User: The target is the DUF3558 domain-containing protein from Streptomyces marincola.

Target sequence: MTAYRSFSRSGAPILLGLAVLLTACSGDDTNYAIPAEICETAIAPETLQVLLPPGDEFEAASAPVSTTVTCEVSIDSRLYIDITGYAVVGALDPSEHARALQLENSVEENWGVGMPAVLADKGALVSLPCGAGDGTDAMLVQILVIGDHVPENERRQRVTDFTRSYVTGLAEQLDCDARPASAGPT

Starting minibinder: QFFVIRDHELGLKIFSRAYEIMEEMGDDADEDDIFDRVKKEYPDEDDERIRFLIKNADRAILANQ

Backbone model:
């Protein structure tokens, strides 16, 4: 059936509809740019981009009333990335913390001396061996990725890539020599 | 400025307890109600640290939805 072979004799194919169509197409677009730094920490923007949905407004902000390192990344006022870093005394194995967070589909990686990492679809935990200069020995970095817009078969790798980028920038910000090793899970 | 956790094992116990309380109380619980219950069990722990661990538990629940 050729429903509008006619552009409708009613003259109807109305082309304000064309403008609407273009607007609808733009609703699937990414109309924001990702800075090379979020919450004063340098990052590789491409690693953050692939964790975020299409949208119009990017925001990265520290949570108010916080005594921790925090960074909340939102698109169109919806939270998608939550980063928390806090200093700890003593050596820390992030695996117990990861179990408490109930992170599924996780793998443990060794990112170098004193830098164990747990990487999962919904987040990551890294014990960064950078003290805060107050008697602490490490910074526990927690990254949570919220929502289900990232394809499942790519999600943990994308989380891993961003986590490496963020932790590298944080170590630099802390004037710390630690860097994630390049030995990944395979 | 960094938040320091001197006793990580205790921190995890408080985090896990907050997580349980939030699941028990459901969507009706606000932060102050959760805080009051946690503070009753851990009265010597700093209020700011308890609220941090509650927020952390909330983010974990949100990420797991």
């Amino acid at each position: 059936m050729t429903a509008y072979r006619s552009f409708s004799r009613s003259g109807a194919p109305i082309l304000l509809g064309l403008a609407v169509l273009l607007t609808a197409c733009s609703g699937d677009d990414t109309n924001y740019a990702i800075p090379a730094e979020i919450c004063e920490t340098a990052i590789a923007p491409e690693t953050l981009q692939v964790l975020l949905p299409p949208g119009d407004e990017f925001e990265a902000a520290s949570a108010p009333v916080s005594t921790t390192v925090t960074c909340e990344v939102s698109i169109d006022s919806r939270l998608y990335i939550d980063i928390t870093g806090y200093a700890v005394v003593g050596a820390l194995d992030p695996s117990e913390h990861a179990r408490a967070l109930q992170l599924e589909n996780s793998v443990e990686e060794n990112w170098g001396v004193g830098m164990p990492a747990v990487l999962a679809d919904k987040g990551a935990l890294v014990s960064l061996p950078c003290g805060a200069g107050d008697g602490t020995d490490a910074m526990l970095v927690q990254i949570l990725v919220i929502g289900d817009h990232v394809p499942e078969n790519e999600r943990r790798q994308r989380v891993t890539d961003f986590t490496r980028s963020y932790v590298t920038g944080l170590a630099e910000q802390l004037d710390c020599d630690a860097r994630p090793a390049s030995a990944g899970p395979t | 400025q960094f938040f320091v956790i001197r006793d990580h094992e205790l921190g995890l116990k408080i985090f896990s307890r907050a997580y349980e309380i939030m699941e028990e109380m459901g969507d009706d619980a606000d932060e102050d109600d959760i805080f009051d219950r946690v503070k009753k069990e851990y009265p010597d722990e700093d209020d700011e640290r308890i609220r941090f661990l509650i927020k952390n538990a909330d983010r974990a629940i949100l990420a797991n939805q």

Advisor: All structures and binding changes here come from a model's predictions, not from measurements.

User: What's the likely effect of H8P/E31Q/K55R as a first trial? Binder H8 touches target L92 and H97, E31 has no steady contact, and K55 forms a salt bridge with target E72.

Advisor: Likely a gain in binding, making this the parent sequence. P8 keeps only L92, and Q31 stays uninvolved. R55 pairs with target E72 and D82 and hydrogen-bonds to T84. Arginine's broad charged tip plausibly suits this acidic patch, though the trial isolates no single replacement.

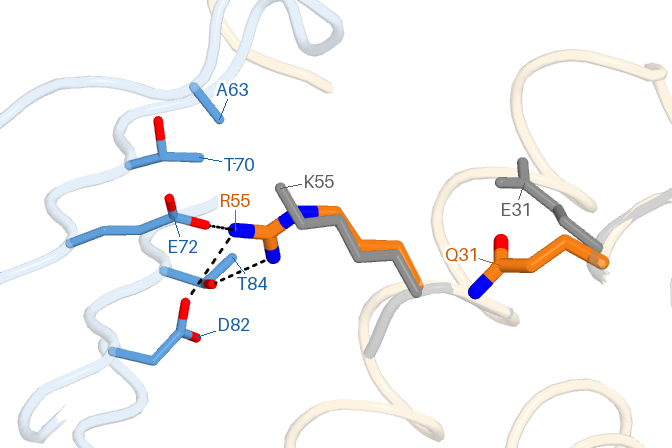
K55R and E31Q with target E72, D82 and T84, showing old side chains in gray, new ones in orange and target residues in blue. In every panel, a dashed line is a polar contact in that particular model; the text follows the consensus of the predictions, so the two can differ.

User: Is the H8-position variant P8S worth pursuing for binding? Binder P8 rests against target L92.

Advisor: No, it's predicted to bind worse. S8 only grazes L92. Proline's nonpolar ring probably suits leucine better than a hydroxyl does, and may stiffen the start of helix 1.

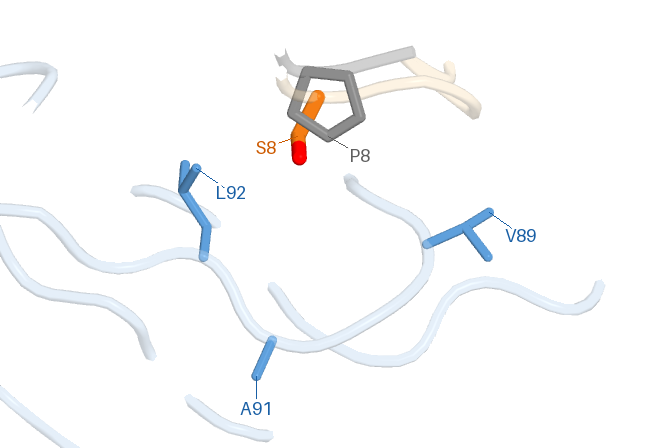
P8S with target V89, A91 and L92.

User: Could you check whether E23D/A63S/Q65M gives the target a stronger partner than the parent sequence? Binder E23 brushes target Q102, A63 meets target L144, and Q65 has no steady contact.

Advisor: No, a weaker one is predicted. D23 loses Q102. S63 keeps L144 and adds hydrogen bonds to target K122 and V145, while M65 grazes K122. These contacts don't explain the loss.

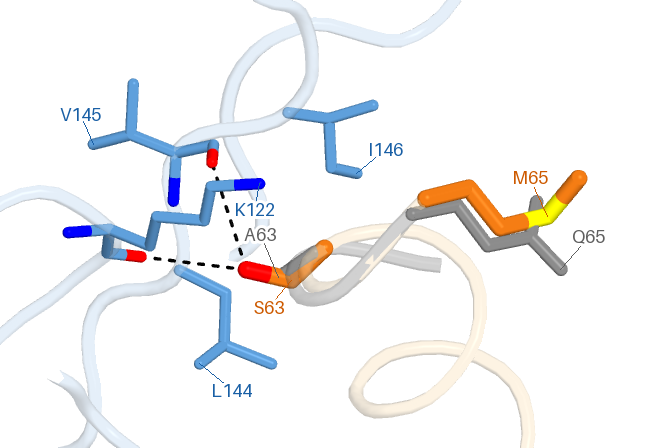
A63S and Q65M with target K122, L144, V145 and I146.

User: What's the likely effect of V4N/E23R/R55K? Binder V4 touches target T136, E23 brushes Q102, and R55 engages E72, D82 and T84.

Advisor: Likely a large loss in binding. R23 hydrogen-bonds to target Q102, but K55 retains only E72, and N4 merely skims A87. Binder F2 also loses target V69 and L174, and F3 its backbone bond to A87. Both the loosened N-terminal loop and the reduced charge network could contribute.

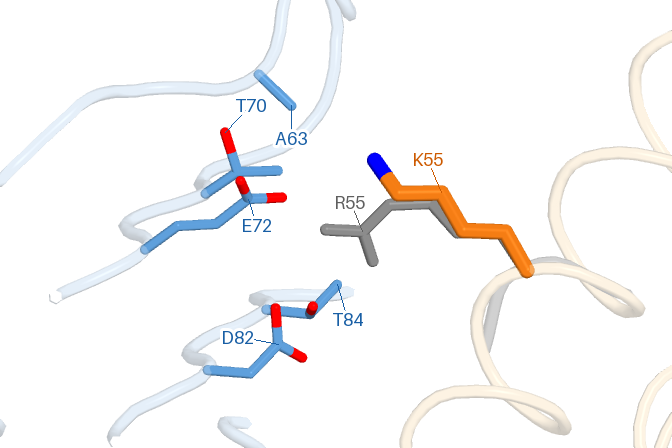
R55K with target E72, D82 and T84.

User: Is the F15T variant worth pursuing for binding? Binder F15, in helix 1, lies against target A100 and L101.

Advisor: Yes, it's predicted to bind far better and becomes the parent sequence. T15 hardly reaches either residue, but binder R6 gains a hydrogen bond to target D134's backbone, P8 reaches V88, and L12 reaches L92. Removing the rigid ring may let the helix and preceding loop settle against the target.

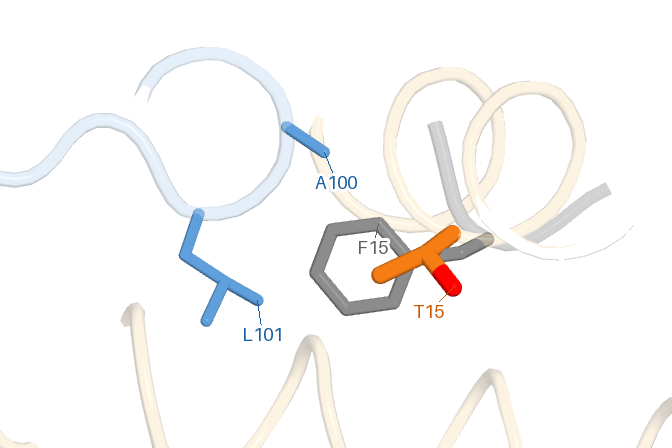
F15T with target A100 and L101.

User: Does I5V/L12K/R55E give the target a stronger partner? Binder I5 touches target Y86 and bonds to A87's backbone. L12 contacts target L92, E96, H97 and A100, and R55 engages E72, D82 and T84.

Advisor: No, a much weaker one is predicted. V5 keeps its contacts and adds a backbone bond to target V89. K12 forms a salt bridge with E96 but gives up its other neighbours. E55 has no steady contact, probably because the target's acidic patch repels it.

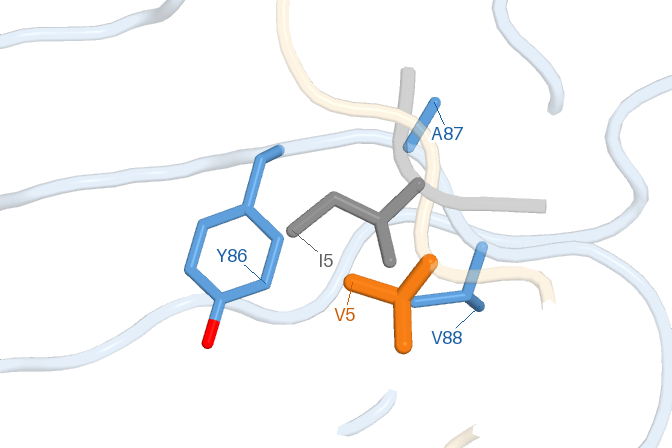
I5V with target Y86, A87 and V88.

User: What's the likely effect of F52N/R55M/R59F? Binder F52 lies on target T68, T84 and Y86. R55 and R59 both pair with target E72 and D82, and they also reach T84 and L79, respectively.

Advisor: Likely a large loss in binding. The model cannot place this variant reliably, so its contacts are unknown. Stripping helix 3 of an aromatic ring and both arginines presumably removes too much of its grip.

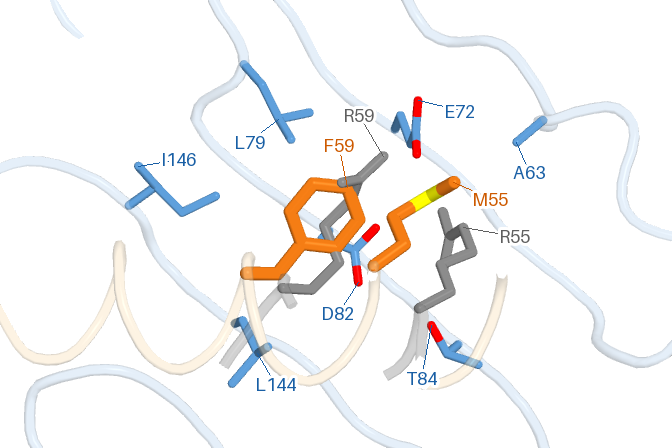
R59F and R55M with target E72, L79, D82 and T84.

User: Is I5F/L12F/Y19Q/F52M worth pursuing for binding? Binder I5 meets target Y86 and A87, and L12 spans L92, E96, H97 and A100. Y19 covers target L101 and Q102, and F52 covers T68, T84 and Y86.

Advisor: No, it's predicted to bind far worse. F5 adds target V88, and F12 trades E96 and A100 for L140. Q19 makes only glancing contacts, and M52 keeps just Y86. Lost aromatic coverage at 19 and 52 may matter, as may the extra bulk at 5 and 12.

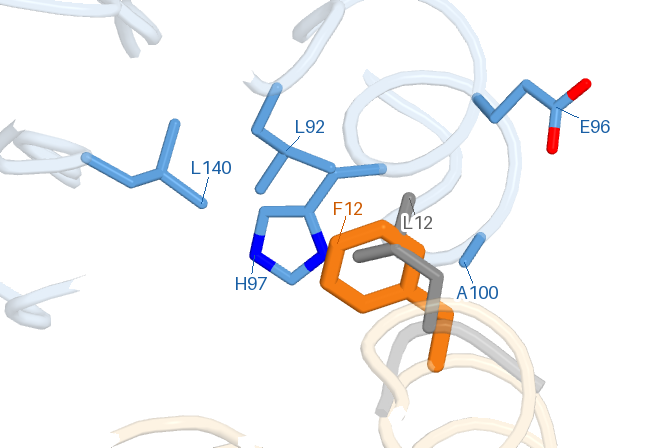
L12F with target L92, E96, H97, A100 and L140.

User: Could you check whether S16A makes a stronger partner than the parent sequence? Binder S16 sits against target A100.

Advisor: No, an equivalent one is predicted, so the parent sequence stays. A16 makes the same contact, suggesting that the hydroxyl contributes little.

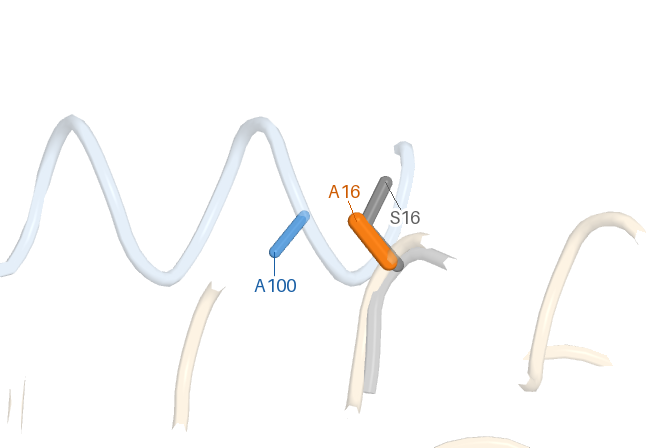
S16A with target A100.

User: What's the likely effect of F3R/L12A/N56M/A60T? Binder F3 touches target T68 and bonds to A87's backbone, while L12 spans L92, E96, H97 and A100. N56 meets target Q142, and A60 meets L101.

Advisor: Likely a large loss in binding. M56 adds target L101 and L140, and T60 adds L103. However, R3 loses the backbone bond and A12 keeps only H97. Those losses may outweigh the additions, or the larger helix 3 residues may crowd the interface.

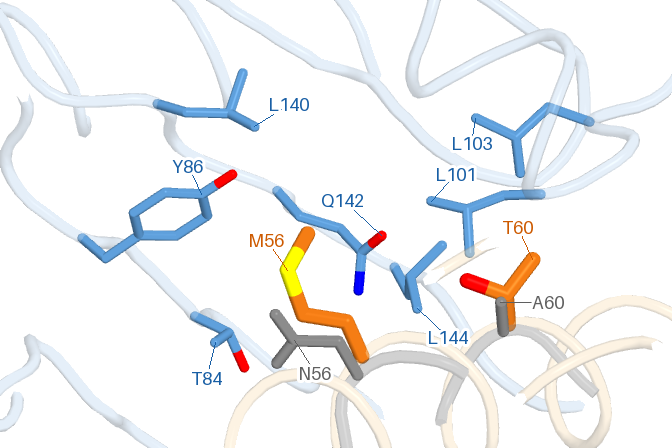
N56M and A60T with target L101, L103, L140 and Q142.

User: Is F2H/L12A/R59E worth pursuing for binding? Binder F2 nestles among target V69, A132, M139 and L174. L12 has the same neighbours as before, and R59 pairs with target E72 and D82.

Advisor: No, it's predicted to bind far worse. H2 leaves that pocket and makes a backbone hydrogen bond to target T67, and A12 touches only E96. E59 puts negative charge beside E72 and D82, a plausible source of repulsion, though the replacements can't be separated.

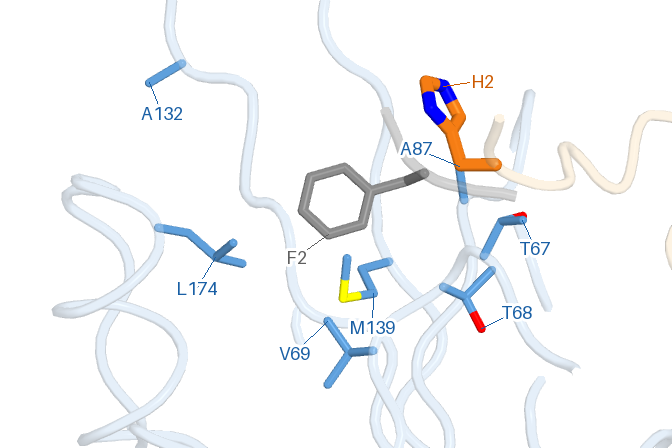
F2H with target T67, V69, A132, M139 and L174.

User: Does F2K/A60I/L62F give the target a stronger partner? Binder F2 occupies that nonpolar pocket, A60 touches target L101, and L62 touches target I146.

Advisor: No, a much weaker one is predicted, with no dependable bound arrangement. A charge near the pocket or added bulk on helix 3 could be responsible, but there are no reliable contacts to tell.

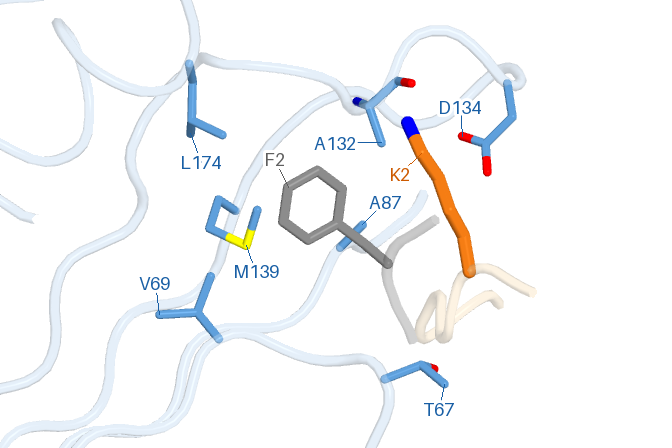
F2K overlaid on the parent sequence's pose, with target V69, A132, M139 and L174.

User: What's the likely effect of A60M alone? Binder A60 faces target L101.

Advisor: Likely a large loss in binding. M60 still touches L101, and binder N56 gains a hydrogen bond to target Q142. But binder R6 loses target V89 and D134, and P8 loses V88. A larger side chain probably shifts the whole binder, which fits the threonine and isoleucine trials too.

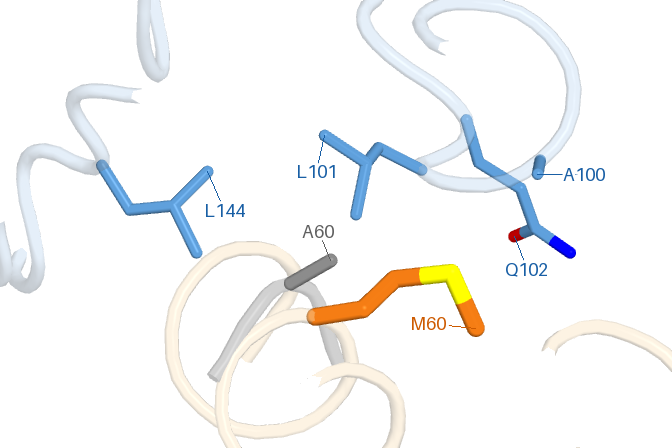
A60M with target A100, L101, Q102 and L144.

User: Is the Y19K variant worth pursuing for binding? Binder Y19 covers target L101 and Q102.

Advisor: No, it's predicted to bind far worse. K19 hydrogen-bonds to Q102 but leaves L101, and binder R6 and P8 lose the same contacts as with A60M. New hydrogen bonds from binder N56 to target Y86 and Q142 apparently can't make up for the missing ring.

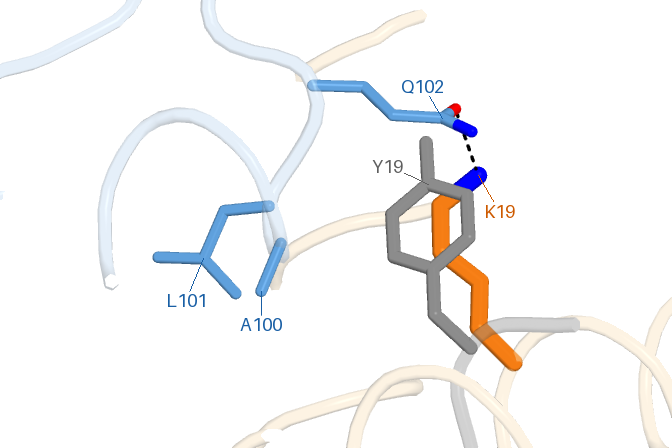
Y19K with target A100, L101 and Q102.

User: Could you check whether T15M makes a stronger partner than the parent sequence? Binder T15 just skims target A100 and L101.

Advisor: No, an equivalent one is predicted, so T15 stays. M15 reaches target H97 and L101 with no evident benefit. Since flexible methionine is tolerated, phenylalanine's drawback was probably its rigid shape more than size alone.

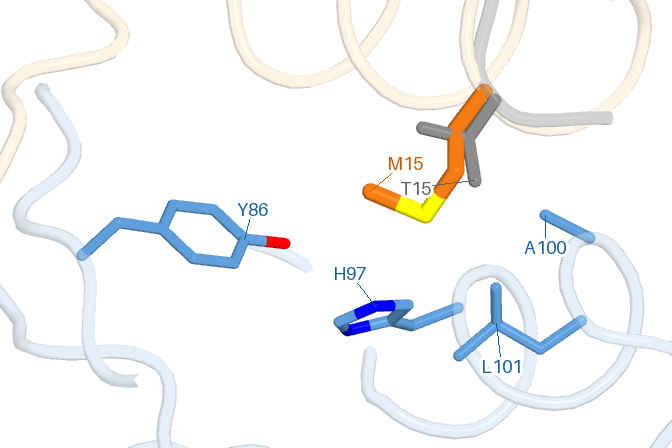
T15M with target Y86, H97, A100 and L101.

User: What's the likely effect of F2N/F3I/V4I/S16A? Binder F2 fills the pocket at target V69, A132, M139 and L174, and F3 meets T68 and A87. V4 touches target T136, and S16 touches A100.

Advisor: Likely a gain in binding, so this becomes the parent sequence. N2 leaves the pocket for target T67, I3 bonds backbone to backbone with S66, and I4 adds A87. Binder F52 swaps target T68 for V65 and T67, and R55 also reaches V65. A16 still meets A100 and was neutral alone, so the rearranged loop is the likelier cause. The pocket evidently needn't be filled.

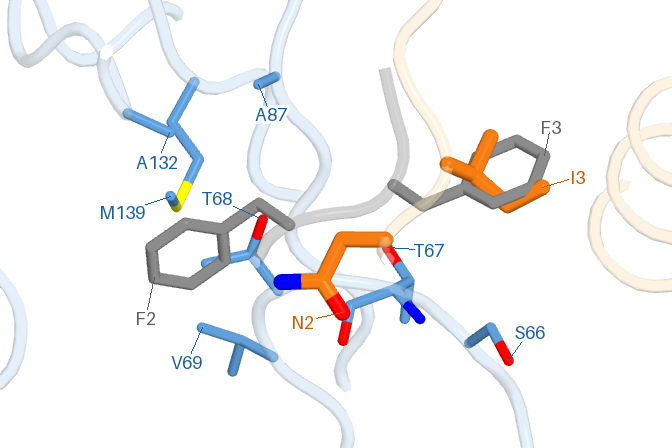
F2N and F3I with target S66, T67, T68, V69 and A87.

User: Is I3T/L12F/Y19W/R59A worth pursuing for binding? Binder I3 bonds to target S66, and L12 spans L92, E96, H97 and A100. Y19 covers target L101 and Q102, and R59 engages E72, D82 and L79.

Advisor: No, it's predicted to bind far worse. W19 keeps tyrosine's partners, but T3 has no steady contact, F12 loses A100, and A59 touches D82 without any salt bridge. Binder I5 also loses its backbone bond to target V89. Weakening both the loop and the charge pairing could explain the drop.

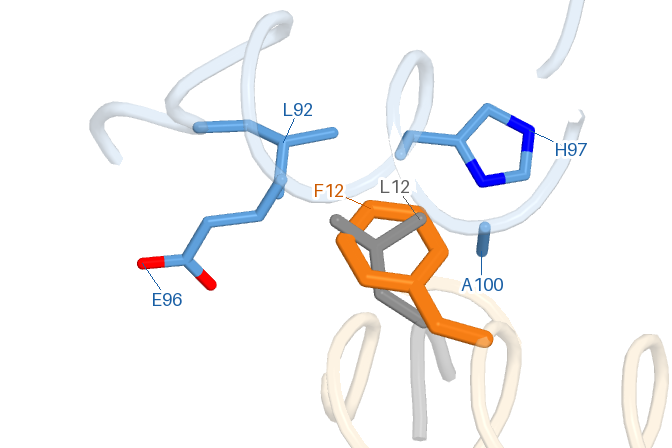
L12F with target L92, E96, H97 and A100.

User: Which design comes out best, and what does this target want from a binder?

Advisor: The best carries F2N/F3I/V4I/H8P/F15T/S16A/E31Q/K55R. It is predicted to bind far better than the start, with a confidently modelled interface.

Final sequence: QNIIIRDPELGLKITARAYEIMEEMGDDADQDDIFDRVKKEYPDEDDERIRFLIRNADRAILANQ

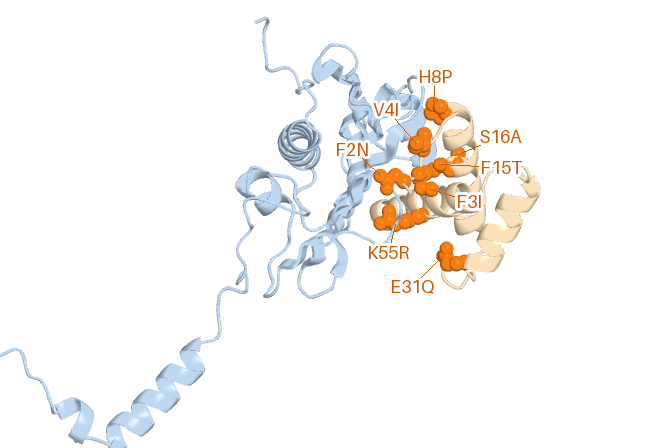
The final complex, with the target pale blue, the binder pale orange and side chains that differ from the start as orange spheres.

The predictions favor arginines at binder 55 and 59 against target E72 and D82, and phenylalanine at 52 over T84 and Y86. They favor an N-terminal loop whose I3 and I5 make backbone bonds to target S66, A87 and V89. Along helix 1, they favor proline at 8 against target L92, leucine at 12 across L92, E96, H97 and A100, and tyrosine at 19 over L101 and Q102. Binder 15 accepts threonine or methionine, 16 accepts serine or alanine, and 60 does best as alanine.

They disfavor phenylalanine at 15, serine at 8, lysine at 19, bulk at 60, and acidic residues facing target E72 and D82. The evidence for positions 3, 5, 12, 52, 55 and 59 is less certain because it comes only from combined replacements.